Mutating a minibinder against a putative pterin-4-alpha-carbinolamine dehydratase

A leucine near the end of the target's last helix lay at the center of the binding site, where side chains from the first and third helices of an 86-residue minibinder closed around it. The target was a putative pterin-4-alpha-carbinolamine dehydratase from Glycomyces.

Target sequence: MSDQPLTEAEIELALSELPGWSHVDDRLERTWSFGGHLQALAAATAIGLLNEQRNHHSDLAVNYDKLTVATTTHSAGHKVSAKDIDLATAVSLLLD

Starting binder sequence: MNVDEAKNKVEDLVRSVANPPKDPKKFRKKVKEQEKRIKELKKVLKELKKEAKRKGDKKTEAQVEELQALLEVAEEAVKRHKKRLA

This is the structural model for those sequences.
Amino acid sequence: MSDQPLTEAEIELALSELPGWSHVDDRLERTWSFGGHLQALAAATAIGLLNEQRNHHSDLAVNYDKLTVATTTHSAGHKVSAKDIDLATAVSLLLD
Amino acid sequence: MNVDEAKNKVEDLVRSVANPPKDPKKFRKKVKEQEKRIKELKKVLKELKKEAKRKGDKKTEAQVEELQALLEVAEEAVKRHKKRLA
Repeated sequence: MSDQPLTEAEIELALSELPGWSHVDDRLERTWSFGGHLQALAAATAIGLLNEQRNHHSDLAVNYDKLTVATTTHSAGHKVSAKDIDLATAVSLLLD
Repeated sequence: MNVDEAKNKVEDLVRSVANPPKDPKKFRKKVKEQEKRIKELKKVLKELKKEAKRKGDKKTEAQVEELQALLEVAEEAVKRHKKRLA
């Protein structure tokens, strides 16, 4: 089941294909910089649309021209699961 | 097209760009379609912004500016996708 927590080895393997993403505090995290505040907000909105489509949500933090995306799976005991890897991949395809 | 319809179309475009097909031929076709949709939506949003400004409708003007920024997210992603096709 995709809600099962991944092992450390599985996460490291997935991260080798996700440049810029880190596994921190049982979450996958990455920060992007944009041209300004409105652009960072627009990127956050786009991620929100992606999250709704996937029925899997992430934490979004906008700090002026930066957007931090962090994702974890609550049903996996607040651990990283395949759903987080899939989300991180989709986010990277949209923003990279 | 009204603002609500434009919003839906911009959001649909973002979803499309976020889920590229894996097959290279389908990917190329999709990118071309997305470029056409971006061009059309830029025109629509520009016209909606002009109308909102003419009416002094600051709420709609701000909404259109947000949609323009969101459309730019999709446009930048499509540009990067095109580079990967080259």

All structures were modelled, and computation, not experiment, decided whether a mutation helped, hurt or left binding alone.

That central leucine, the target's Leu94, was surrounded by the binder's Val14, Ala18, Val73 and Ala77. Beside it, a target helix offered a mostly nonpolar face made of Leu38, Ala42, Thr45, Ala46, Leu49 and Leu50. At the edges, the binder's Asn19 hydrogen-bonded to target Gln53 and Arg54, while its Arg80 and His81 bonded to the backbone at the target's C-terminus. Each round mutated the best binder so far, called the incumbent.

Round 1 tried S16D in the binder's first helix, where Ser16 had no steady contact with the target. Predicted affinity was essentially unchanged, and the starting design remained the incumbent. The aspartate made no contact either, which suggested that a negative charge was tolerated at this spot outside the interface.

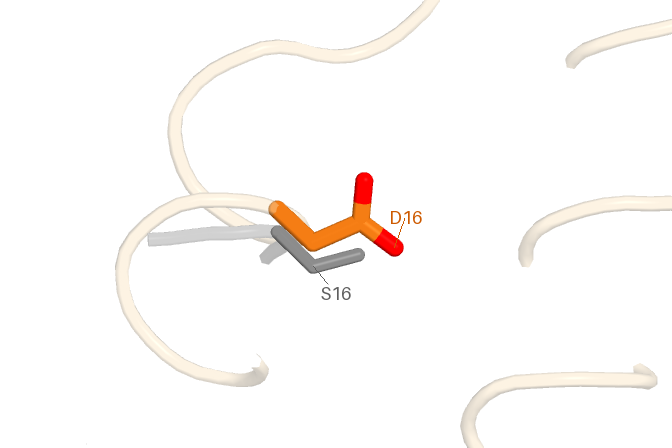
Close-up of S16D, with the old side chain in gray and the new one in orange; target residues, blue in these views, were too distant to be drawn. Dashes in these pictures mark polar contacts in a single prediction; only those that persist from model to model count as bonds in the text.

Round 2 combined A18F, P21K and E76K. The binder's Ala18 had rested against target Leu50 and Leu94, while Pro21 in the following loop and Glu76 in the third helix had no lasting partners on the target. The combination was predicted to impair binding and was dropped. Phe18 kept both leucines and also reached target Ala46, but the binder's Val14 lost Leu94, and neither lysine engaged the target. The ring may have crowded its neighbors, although the loss of a loop proline or the charge reversal could also have been responsible.

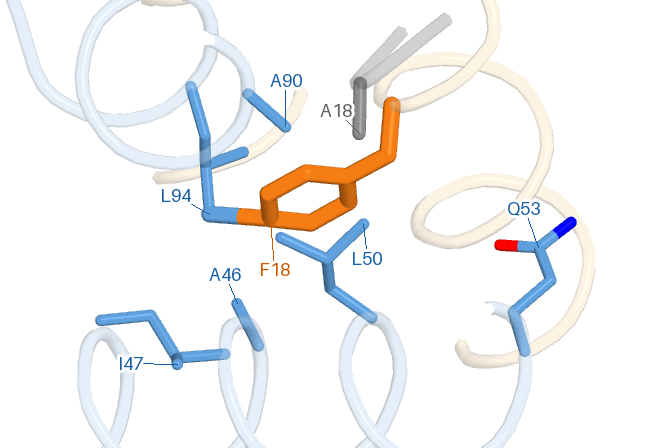
A18F with target residues Ala46, Ile47, Leu50, Gln53, Ala90 and Leu94.

Round 3 made A62N in the third helix, at an alanine with no steady target contact. Predicted affinity increased, and this variant became the incumbent. Asn62 also stayed clear of the target, and the binder's Val14 lost its contact with target Leu94, so the contacts did not explain the gain. They did show that losing this Val14 contact need not be harmful.

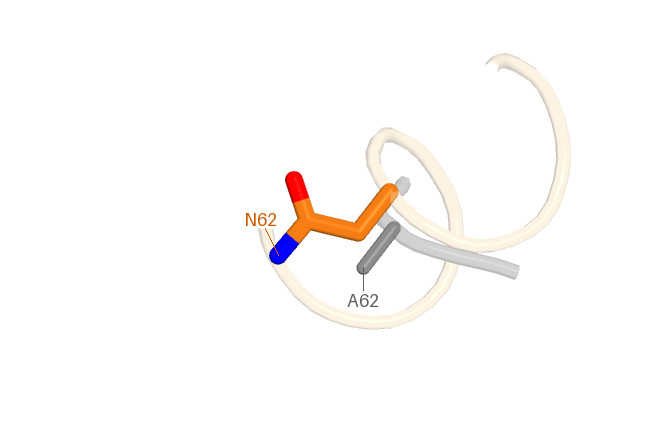
A62N, with no target residue near enough to be drawn.

Round 4 brought together A18I, R80Y and R84M. In the incumbent, Ala18 lay against target Leu50, and Arg84 grazed target Ser92 and Leu93. The binder's Arg80 hydrogen-bonded to the backbone of target Leu94 and Asp96 and leaned on Leu95 and Asp96. The variant was expected to be a much weaker binder and was rejected. It could not be placed on the target with confidence. Removing the arginine's hydrogen bonds was a plausible cause, but could not be separated from the other changes.

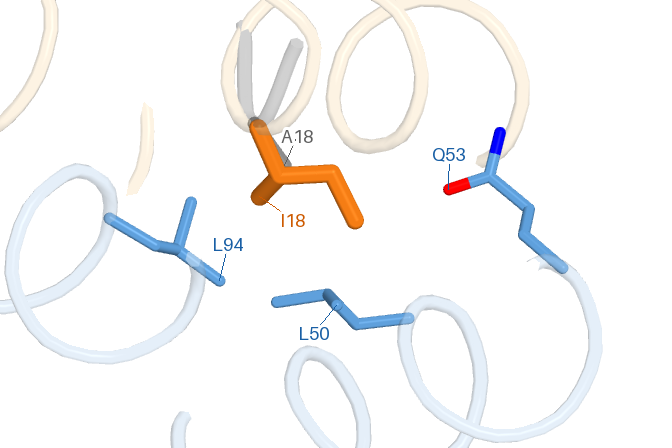
A18I, laid onto the earlier design's pose, with target Leu50, Gln53 and Leu94.

Round 5 changed the third helix with L70K, V73F and A77I. The binder's Leu70 had covered target Thr45 and Ala46, its Val73 had bridged target Ala42 and Leu94, and its Ala77 had met Leu94 too. The predicted effect was strongly negative, and the incumbent stayed. No reliable binding arrangement emerged. Burying a lysine's charge is costly, and closely packed helices leave little room for larger side chains, so any of these mutations might have contributed.

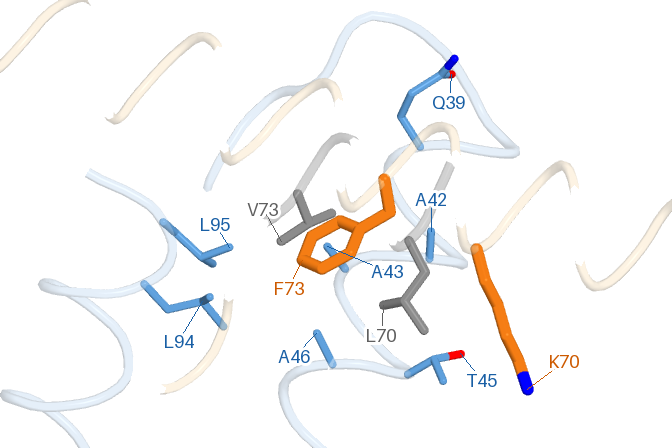
V73F and L70K with target Gln39, Ala42, Ala43, Thr45, Ala46, Leu94 and Leu95.

Round 6 tested R80V alone, replacing the binder arginine that bonded to the backbone of target Leu94 and Asp96. Predicted affinity decreased sharply, and the mutation was discarded. The modelled complex was too uncertain to read contacts from. Valine's short side chain cannot donate hydrogen bonds, so the result suggested that this incumbent depended on a polar attachment to the target's C-terminus.

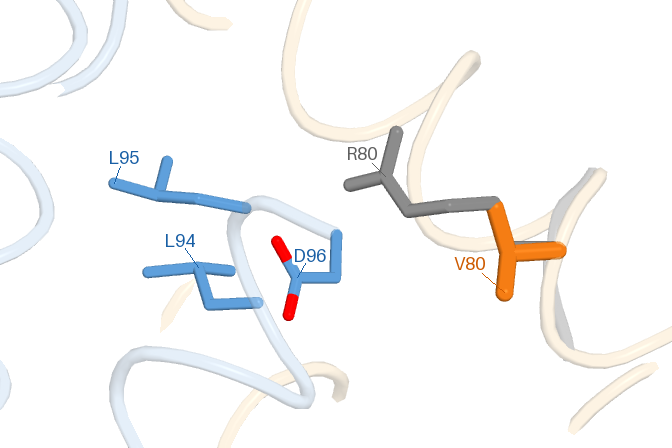
R80V, superimposed on the earlier design's pose, with target Leu94, Leu95 and Asp96.

Round 7 moved to the binder's second helix with Q34H, where Gln34 did not engage the target. The variant was inferior by the score and was not kept. His34 made no steady contact either, leaving no explanation at the interface. Histidine generally favors helices less than glutamine does, so an effect on the binder's own fold was possible.

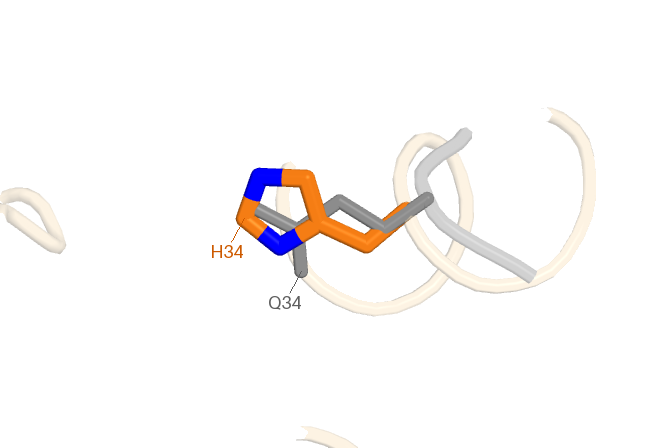
Q34H, with no target residue within drawing distance.

Round 8 introduced V73P, at the binder valine that sat between target Ala42 and Leu94. This was predicted to impair binding severely, and the incumbent stood. The variant had no dependable position on the target. Proline lacks the backbone amide hydrogen that a helix needs, and it probably distorted the third helix in the middle of the binding face.

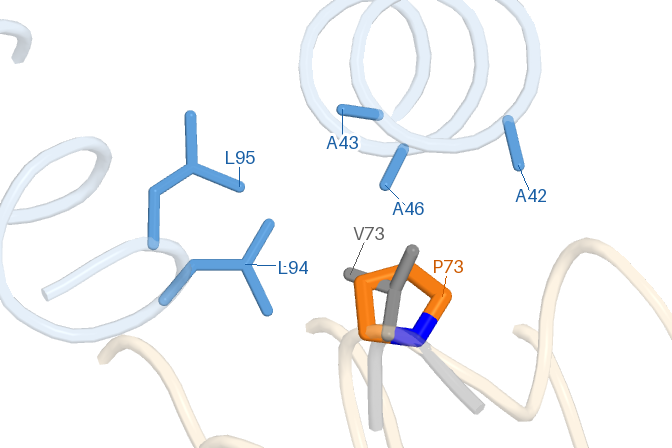
V73P with target Ala42, Ala43, Ala46, Leu94 and Leu95.

Round 9 placed P20R in the loop after the first helix, where Pro20 only brushed target Leu93. The predicted effect was neutral, so the proline stayed. Arg20 settled against Leu93, and the binder's His81 bonded to that residue's backbone. The binder's Val14 and Ala18 picked up target Leu94 and Ala90, respectively, while its Asn19 lost the hydrogen bond to target Gln53. These shifts may have offset one another, or may simply have mattered little.

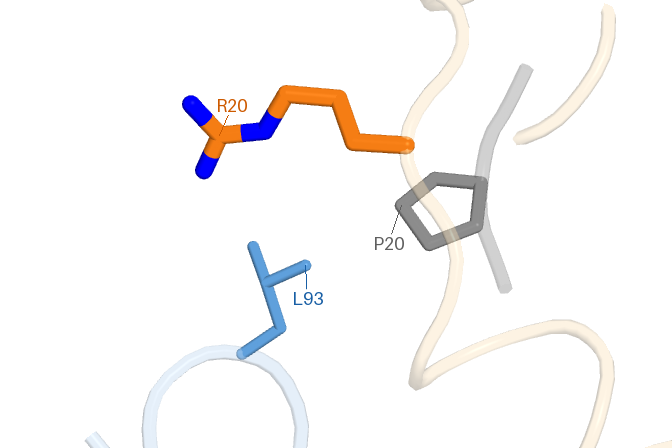
P20R beside target Leu93.

Round 10 tried L70V, shortening the binder leucine that lay across target Thr45 and Ala46. Predicted affinity fell steeply, and the leucine was retained. Val70 touched Thr45 but no longer reached Ala46. The shifts elsewhere matched those of the neutral round 9, which pointed to position 70 itself. Leucine's length was probably needed to reach the target's small alanine, and valine's branching near the backbone also suits a helix less well.

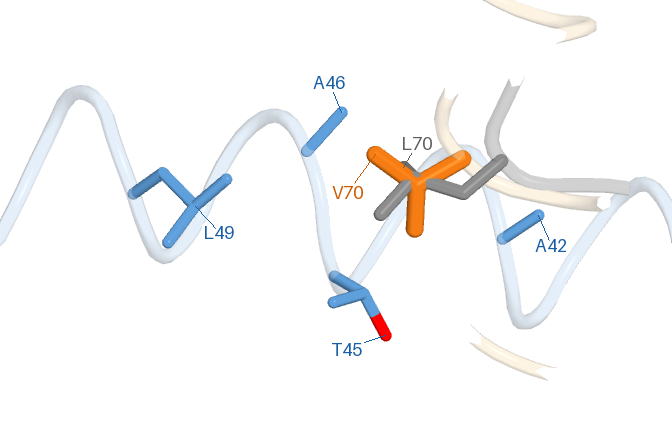
L70V with target Ala42, Thr45, Ala46 and Leu49.

Round 11 made R84K near the binder's C-terminus, where Arg84 lightly touched target Ser92 and Leu93. The variant was expected to be a weaker binder and was set aside. Lys84 grazed only Leu93, although the binder's His81 gained a hydrogen bond to that residue's backbone. Because the charge was preserved, arginine's reach or broad tip may have mattered, but such faint contacts were thin evidence.

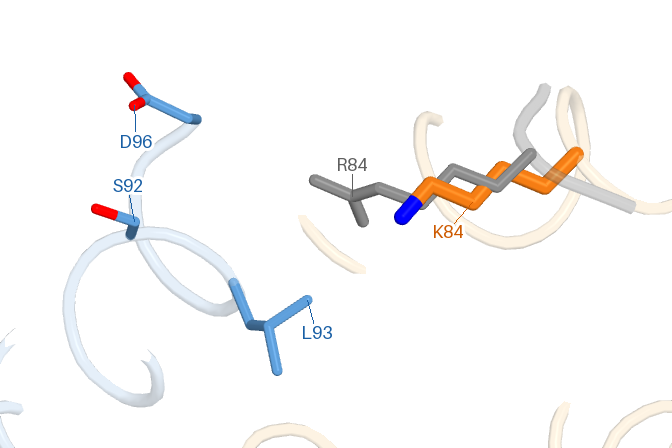
R84K with target Ser92, Leu93 and Asp96.

Round 12 examined R80M, at the binder arginine that lay along target Leu95 and Asp96 and bonded to the nearby backbone. The variant was far inferior by the score and was dropped. No trustworthy complex was obtained. Methionine is long and flexible but has no side-chain hydrogen bond donor, so length alone apparently could not replace arginine's charged end in this incumbent.

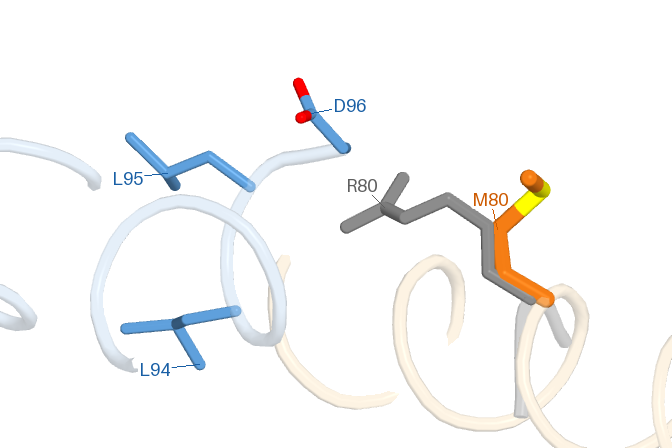
R80M, laid onto the earlier design's pose, with target Leu94, Leu95 and Asp96.

Round 13 turned to the neighboring position with H81R. In the incumbent, His81 made only glancing contact with target Leu93. The mutation was predicted to improve binding and joined A62N in the new incumbent. Arg81 hydrogen-bonded to the backbone of Leu93, and the binder's Ala18 regained target Leu94. The end of a helix exposes carbonyl oxygens, which suit a long, positively charged donor. Histidine had made a similar bond in rounds 9 to 11 without a net gain, so arginine's charge or geometry probably counted as well.

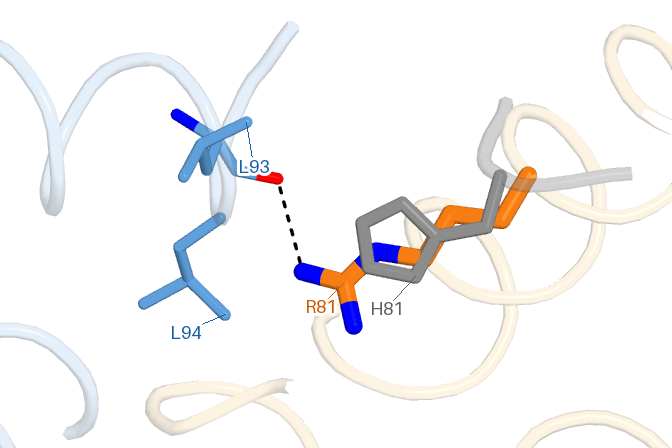
H81R with target Leu93 and Leu94.

Round 14 combined A6V, S16D and R80V. The binder's Ala6 and Ser16, both in the first helix, were away from the interface, while its Arg80 now bonded to the backbone of target Leu94, Leu95 and Asp96. Predicted affinity stayed about level, and the incumbent was unchanged. Val80 rested on Asp96 without those bonds, Val6 and Asp16 made no steady contact, and the binder's Val73 lost target Leu94. The contrast with round 6 suggested that Arg81 now supplied the polar attachment, although the accompanying mutations could also have compensated.

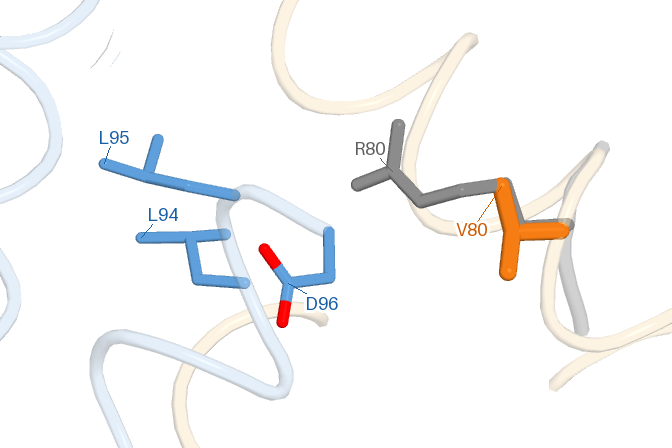
R80V with target Leu94, Leu95 and Asp96.

Round 15 tested E66T in the third helix, where Glu66 just reached target Leu38. The predicted effect was negative and large, so the glutamate was kept. Thr66 had no steady target contact, and the binder's Arg15 lost target Leu49. These small changes hardly accounted for so large a drop. Threonine's lower helix propensity or the loss of negative charge may have played a part.

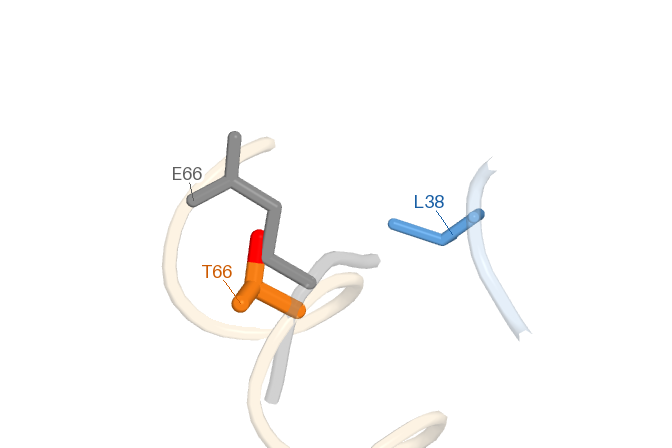
E66T beside target Leu38.

Round 16 combined S16D, E76N and R80V. Of the binder residues replaced, only Arg80 had engaged the target, through the backbone of Leu94, Leu95 and Asp96. The variant was expected to be a stronger binder and became the incumbent with all three mutations. Val80 merely skimmed target Asp96, and the binder's Asp16 and Asn76 made no steady contact, so the contacts left the gain unexplained. The variant differed from that of round 14 both in carrying E76N and in lacking A6V, so no single mutation could be credited.

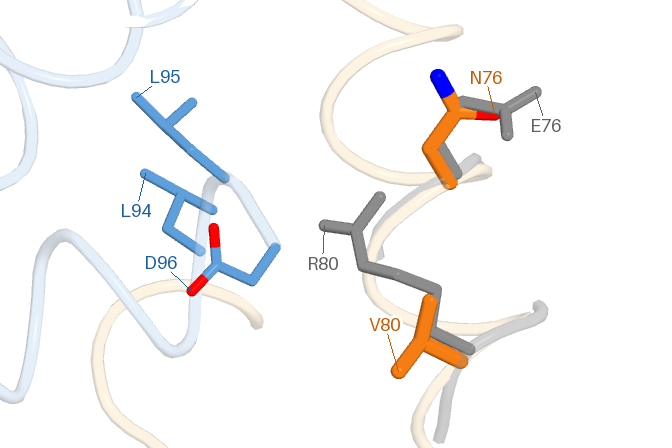
R80V and E76N with target Leu94, Leu95 and Asp96.

Round 17 applied D16S, A18L and V73I. The binder's Asp16 had been free of the target, its Ala18 had touched target Leu50 and Leu94, and its Val73 had met target Ala42, Ala46 and Leu94. Predicted affinity decreased greatly, and the incumbent held. Leu18 added target Leu49, and Ile73 added target Phe34 and Ala43 but lost Ala46. Ser16 made no contact, and the binder's Arg15 lost both its contact with target Leu49 and its backbone hydrogen bond to Gln53. The larger side chains may have wedged the helices apart, though neither was tested alone.

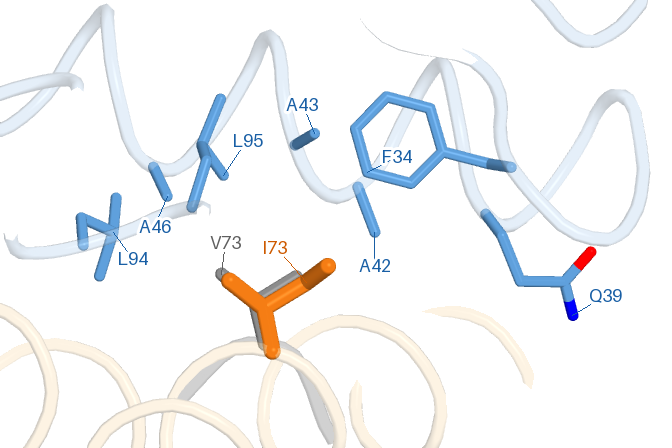
V73I with target Phe34, Gln39, Ala42, Ala43, Ala46, Leu94 and Leu95.

The best design overall came from round 16 and carried S16D, A62N, E76N, R80V and H81R. It was expected to be a much stronger binder than the starting design, and its interface was modelled with confidence.

Final binder sequence: MNVDEAKNKVEDLVRDVANPPKDPKKFRKKVKEQEKRIKELKKVLKELKKEAKRKGDKKTENQVEELQALLEVAENAVKVRKKRLA

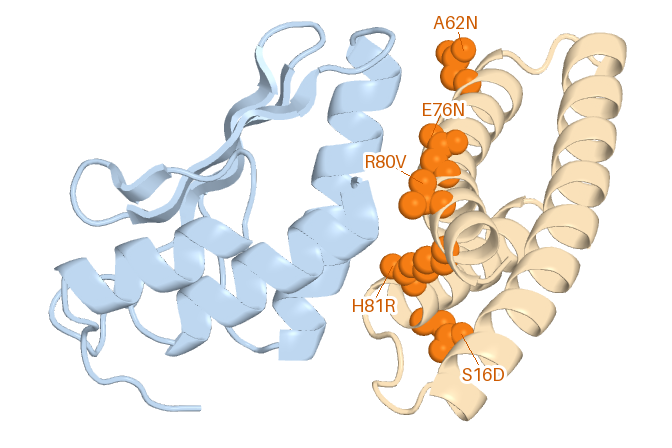
The whole final complex, with the target in pale blue, the binder in pale orange and the side chains that differ from the start as orange spheres.

Against this target, the predictions favored a closely fitted nonpolar face. The binder's Ala18, Val73 and Ala77 surrounded target Leu94, and its Leu70 had the length to cover target Thr45 and Ala46. Around them, the binder's Ala69 met target Leu38, its Val14 met Ala46 and Leu49, and its long Glu11 and Arg15 side chains lay over Leu49. The predictions also favored an arginine bonded to the target's C-terminal backbone, supplied in the best design by position 81.

They disfavored removing the binder's Arg80 without Arg81 in place, shortening Leu70 or putting proline at position 73. Every variant with more bulk at binder positions 18, 73 or 77 was predicted to bind less well, even when it gained contacts, though each carried several mutations. Outside the core, the predictions preferred Asn62 and the original Gln34, Glu66 and Arg84 to the alternatives tried, so binder residues with little or no target contact could not be assumed free to change.